Q: The target is the sigma-B regulator RsbR from Streptomyces sp. e14, possibly just one domain of it.

Target sequence: MAQGARCAILDVTGVPSADPPAVRQLLRTVAAVRLTGTECVVCGIRPAVAQAVVRLGLDPGTVVTRTSLDDALAYALRRLSSGAGER

Starting 94-residue minibinder: MSEEEEFIERLVKEGKLSPEVAERLREKVKKGGKYIPAEEVPPALSFFSSVLAVREENGEPGIVLVEPASPEPPPPETPETLKEMIEFLRKILN

Here is the predicted structure of the unmutated complex.
Amino acid sequence: MAQGARCAILDVTGVPSADPPAVRQLLRTVAAVRLTGTECVVCGIRPAVAQAVVRLGLDPGTVVTRTSLDDALAYALRRLSSGAGER
Amino acid sequence: MSEEEEFIERLVKEGKLSPEVAERLREKVKKGGKYIPAEEVPPALSFFSSVLAVREENGEPGIVLVEPASPEPPPPETPETLKEMIEFLRKILN
Repeated sequence: MAQGARCAILDVTGVPSADPPAVRQLLRTVAAVRLTGTECVVCGIRPAVAQAVVRLGLDPGTVVTRTSLDDALAYALRRLSSGAGER
Repeated sequence: MSEEEEFIERLVKEGKLSPEVAERLREKVKKGGKYIPAEEVPPALSFFSSVLAVREENGEPGIVLVEPASPEPPPPETPETLKEMIEFLRKILN
């Protein structure tokens, strides 16, 4: 059976600080999404959060990031359109 | 009015989605969408401002909109909360 592309979008704009527990939860969630075979797109990452990810020794290299939810959704929807028949 | 449309309208009102992207999302949701209310969302996911799953299957719903409960610090990590999160993700992404 053919399947369409799958993306999960995680918006972290509401994460105001780079608390280690919050950053760990983000990365655990990304890992869990990836275990389902789904591409994970994260948006709204503030510089402090990005810096904390690196400082905690965590590898963000396989995660697609976008600056905003709008950009993340546009990306995900475009992937669905390229996989779907159009007129 | 459906919960899916209210979710999308909130994102537009909050300035998180452009009208153009919102319209494309509405088109996908009209083919079939699913809304997960905050009380059904695992605590680990309530930490995010928005969670959406985007997929496409023949004739099946392609969009899952997950309502965040509130922006609060995540709960302590436990084997139970991790298992709950993975089961939920499997369900909405499968």

How does the binder sit?

A: Its second strand pairs with the target's strand through backbone hydrogen bonds to C7, I9 and D11. On one side, its first two helices and their connecting loop cover target L69, D70 and L73. On the other, binder F47, F48 and the third helix meet the target helix spanning A22 to T36. All structures and outcomes here are computed, with nothing measured in a lab.

Q: Each step edits the best design so far, the parent sequence. Is S50→T worth making?

A: Not for binding; no change is expected. This strand position keeps its backbone pairing with target D11. Threonine adds a hydrogen bond to D11 and touches target L69, but binder K16 loses its salt bridge to D11, perhaps cancelling the benefit.

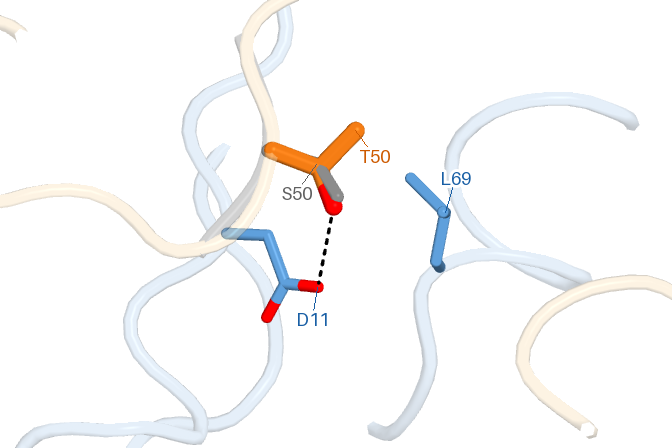
S50→T beside target D11 and L69, with the old side chain gray, the new one orange and target residues blue. Only one of the repeated predictions is pictured each time, with dashes for its possible hydrogen bonds; some don't hold up in repeat predictions, and the text doesn't count them.

Q: What happens to affinity with L11→F?

A: Predicted affinity holds steady. Either side chain rests against target L69 from the first helix, so the larger ring finds no new partner.

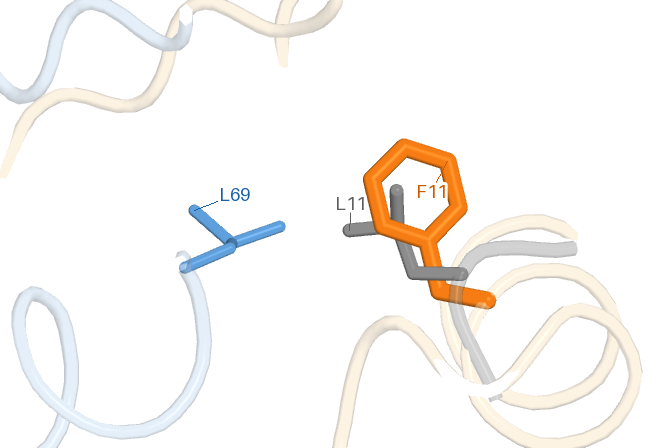
L11→F beside target L69.

Q: Does P74→Y bring stronger binding?

A: No, modelled binding matches the parent sequence. This loop residue trades target Q25 for P21 and A22, apparently relocating a contact without improving on it.

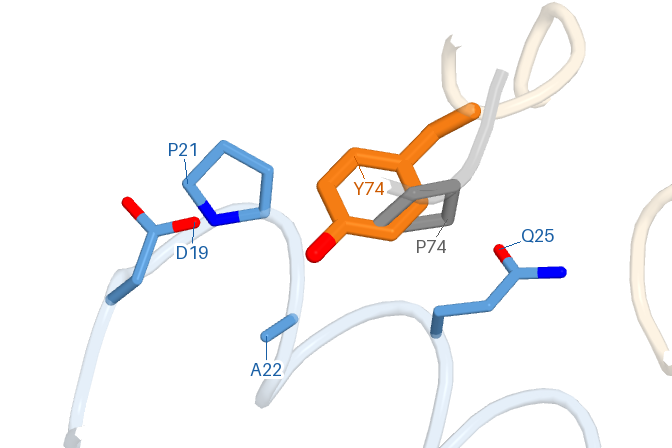
P74→Y with target P21, A22 and Q25.

Q: Are F47→G, L82→Q and L89→F together an upgrade?

A: No, they are a predicted sideways move. Glycine gives up most of the loop's contact with target V15 and A22. In the third helix, glutamine hydrogen-bonds to the backbone of target R28, while phenylalanine keeps target V33 and swaps A32 for T29. Losses and gains may offset each other.

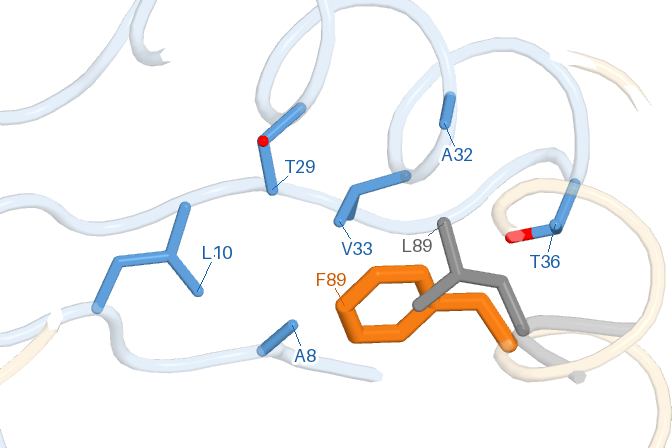
L89→F with target T29, A32 and V33.

Q: How about R55→A?

A: No change in binding is expected. Alanine touches target R6 from the strand just as arginine does, suggesting that the long, charged side chain adds little.

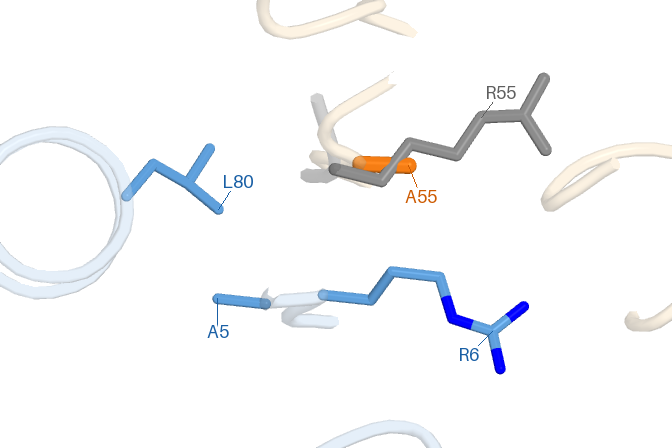
R55→A with target A5, R6 and L80.

Q: What does L93→F do to affinity?

A: Computed affinity stays level. At the end of the third helix, the ring keeps the backbone hydrogen bond to target R6 and the contact with T38. It also leans on target R6 and A8, to no evident benefit.

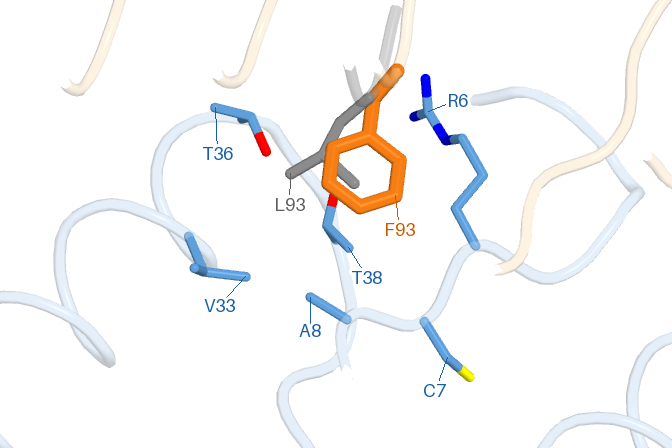
L93→F with target R6, A8 and T38.

Q: Does V54→I strengthen binding?

A: No, predicted binding is about the same. The strand still pairs with target C7, while the side chain keeps target L80 and shifts from A76 to L73 and L77, one hydrophobic surface for another.

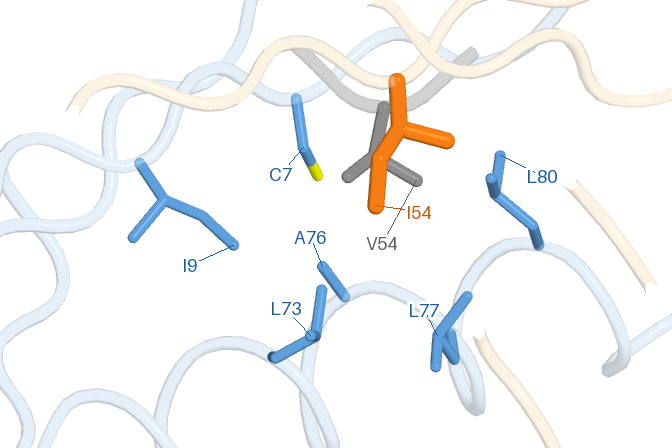
V54→I with target C7, L73, A76, L77 and L80.

Q: Is V51→F an upgrade?

A: No, the model makes it an even trade. The ring extends this strand position's reach from target L10 to A8 as well, but valine seems to suffice.

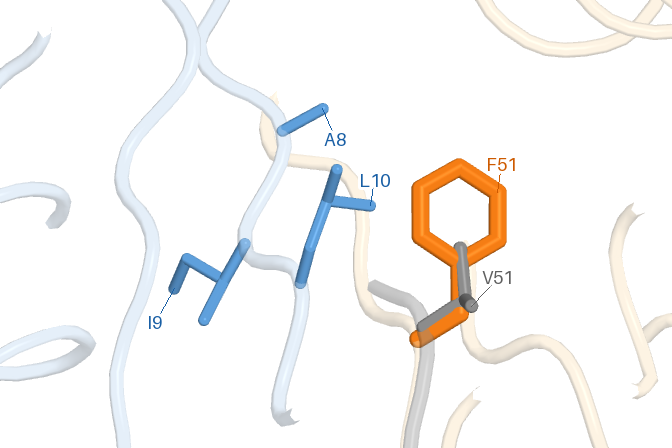
V51→F with target A8, I9 and L10.

Q: Is it worth combining R24→Q, K28→R and F48→V in the binder?

A: Not for binding, where no shift is predicted. In the second helix, glutamine only grazes target L77, while arginine settles against target L77 and L80. In the loop, valine keeps target L10 but loses D11, V12, L26 and T29. The helix might compensate for that loss, but this step cannot separate the effects.

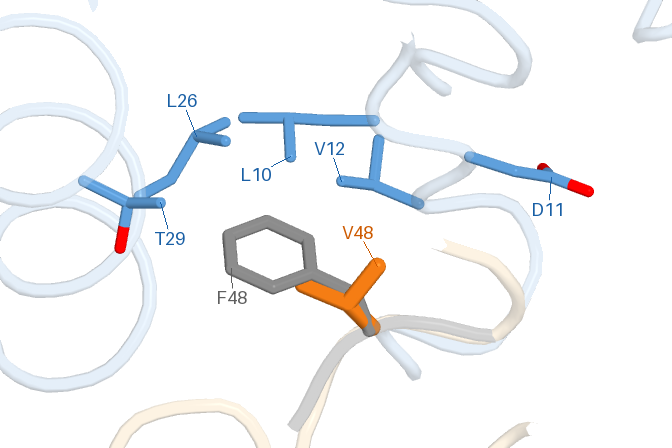
F48→V with target L10, D11, V12, L26 and T29.

Q: What happens to affinity with V21→T?

A: It is predicted to hold steady, so the starting design remains the parent sequence. Threonine, about valine's size, keeps the second helix's contacts with target D70 and L73. Its new hydrogen bond to D70 may only repay the cost of taking a hydroxyl out of water.

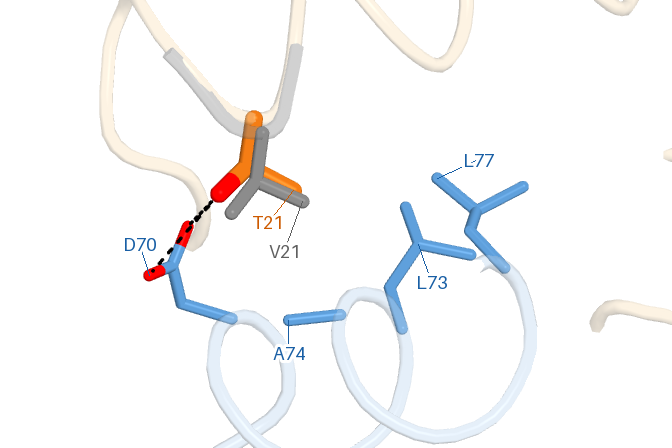
V21→T with target D70, L73, A74 and L77.

Q: Do V21→Y, F47→I and R90→Y bring stronger binding?

A: Yes, stronger binding is predicted, and all three enter the parent sequence. Binder Y21 reaches target A74 as well as D70 and L73. Binder I47 moves from target V15 and A22 to Q25 and L26. In the third helix, Y90 lies against target T36, which arginine hardly reaches.

Elsewhere, binder E77 gains a salt bridge to target R24, while binder K16 loses its hold on target D11, L69 and D70. Better coverage of the target's helices may explain the gain, though no single substitution can take the credit.

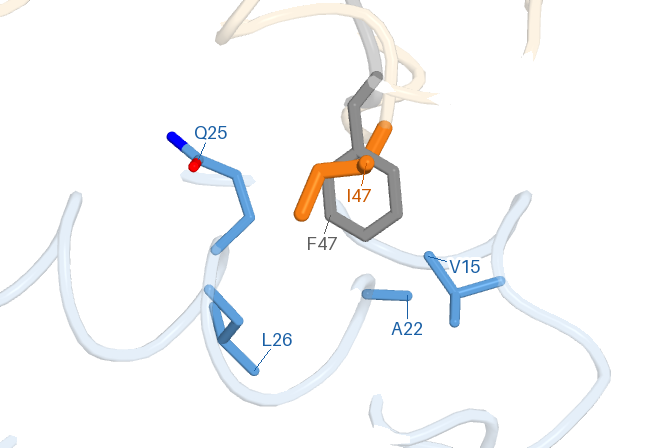
F47→I with target V15, A22, Q25 and L26.

Q: Are L11→Y, L82→P and M85→Q an upgrade on that?

A: No, they are a predicted downgrade and are dropped. Tyrosine still touches target L69, but proline nearly loses target R28, and glutamine replaces methionine's packing against target T29 with hydrogen bonds to Q25 and T29. Lost nonpolar contact could be responsible, or proline could unsettle the third helix; neither is tested alone.

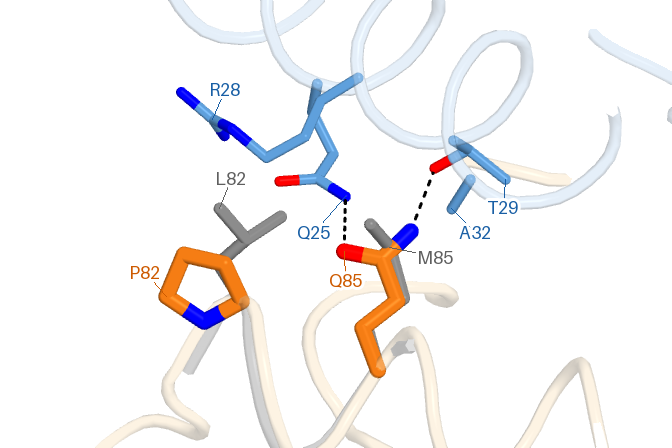
M85→Q and L82→P with target Q25, R28, T29 and A32.

Q: Is L52→I worth making?

A: Probably, yes. A gain in binding is predicted, and it joins the parent sequence. Isoleucine keeps both backbone pairing and side-chain contact with target I9, and adds target L69. Side chains branched close to the backbone tend to suit strands, which may also help here.

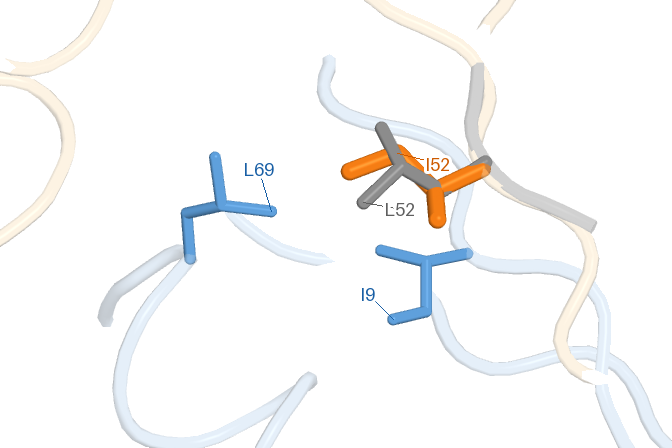
L52→I with target I9 and L69.

Q: How does affinity respond to Y21→W?

A: Predicted affinity rises, and tryptophan is carried forward. Its double ring retains target D70, L73 and A74 and extends to L77. Target L73 also gains contact with binder I52 while losing binder L25. Since the small threonine makes no difference at this position, a broad surface across the target helix seems to be what counts.

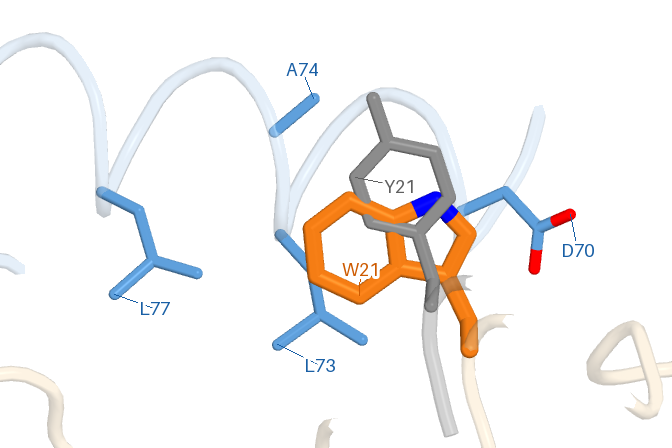
Y21→W with target D70, L73, A74 and L77.

Q: Does F48→I give stronger binding than the parent sequence?

A: No, modelled binding weakens sharply, so phenylalanine stays. Its ring fits between the target's strand and helix, touching L10, D11, V12, L26 and T29, of which isoleucine keeps only L10. Binder I52 also loses its packing against target I9 and L73.

An underfilled pocket is a plausible cause. Yet valine sheds the same pocket contacts without a net penalty in the earlier combined step, so the cost may depend on the surrounding sequence.

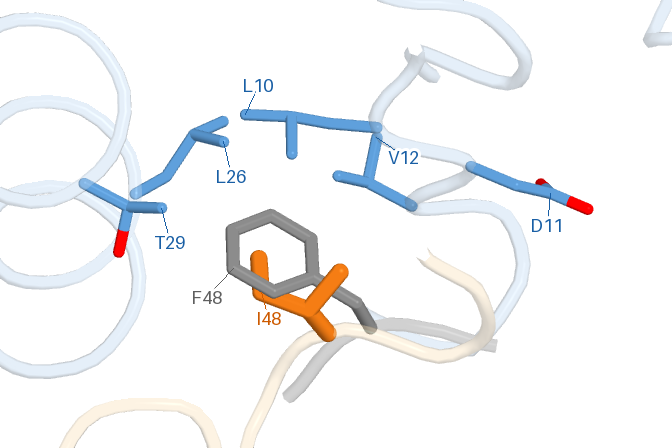
F48→I with target L10, D11, V12, L26 and T29.

Q: Is F48→I an upgrade when joined by V51→I and V54→I?

A: No, it is a large predicted downgrade, and none is kept. Binder I48 touches only target L10 and T29, and binder I51 stays on L10. Binder I54 exchanges target A76 for L77 and L80. The bulkier strand residues apparently cannot make up for the missing ring.

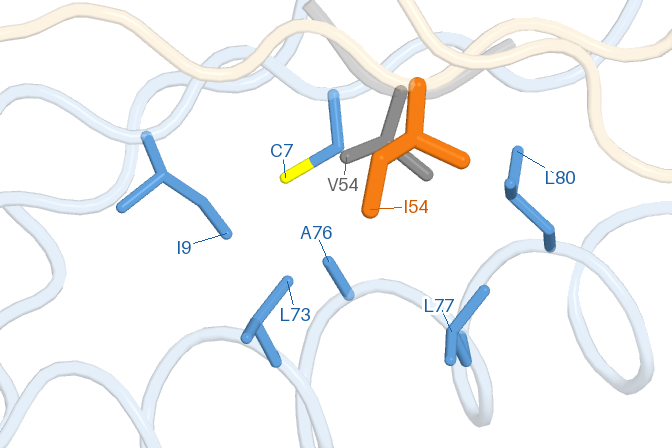
V54→I with target C7, A76, L77 and L80.

Q: Is P61→L worthwhile?

A: Not for binding; no change is expected, and the parent sequence stands. Both residues touch target L80 from the third strand. Binder E56 gains a salt bridge to target R6, while binder K28 slips off target L77.

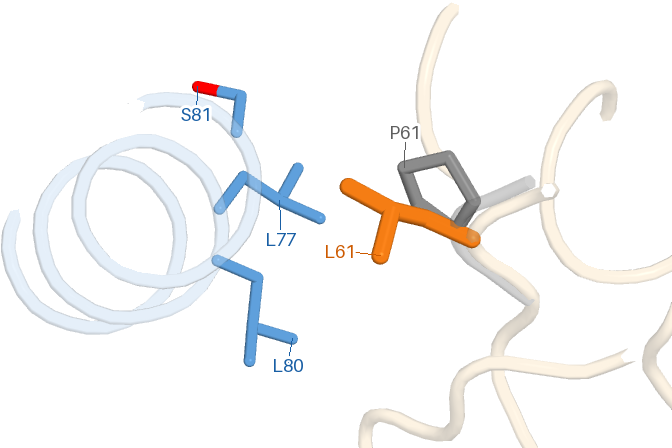
P61→L with target L77, L80 and S81.

Q: Which design is best overall?

A: The one carrying V21→W, F47→I, L52→I and R90→Y. It is predicted to bind far better than the start, and its interface is modelled with confidence.

Final sequence: MSEEEEFIERLVKEGKLSPEWAERLREKVKKGGKYIPAEEVPPALSIFSSVIAVREENGEPGIVLVEPASPEPPPPETPETLKEMIEFLYKILN

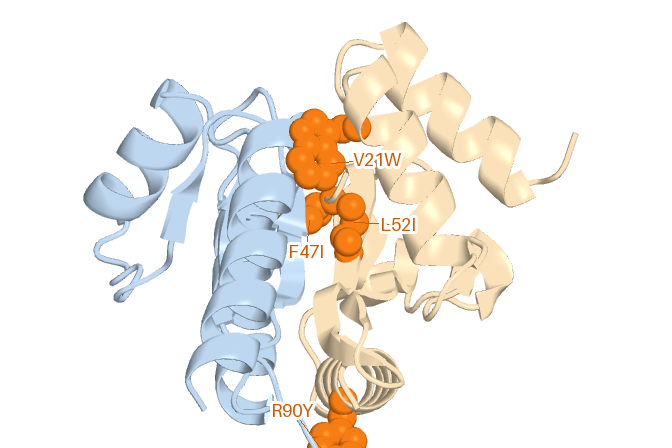
The final complex, with the target pale blue, the binder pale orange and side chains that differ from the start as orange spheres.

Q: What does this target want from a binder?

A: The predictions favor a strand paired with target C7, I9 and D11, with hydrophobic packing on both sides. On one side, they favor a broad aromatic at binder position 21, spanning target D70 to L77, and isoleucine at binder position 52, against target I9 and L69. On the other, they favor binder F48 between target L10, V12, L26 and T29. Binder I47 and Y90 are supported only as part of a group.

They argue against shrinking binder F48 in this design and, less certainly, against proline at binder position 82 combined with glutamine at 85. Extra hydrogen bonds from binder positions 21 and 50, or extra bulk at 11, 51, 54 and 93, bring no predicted gain.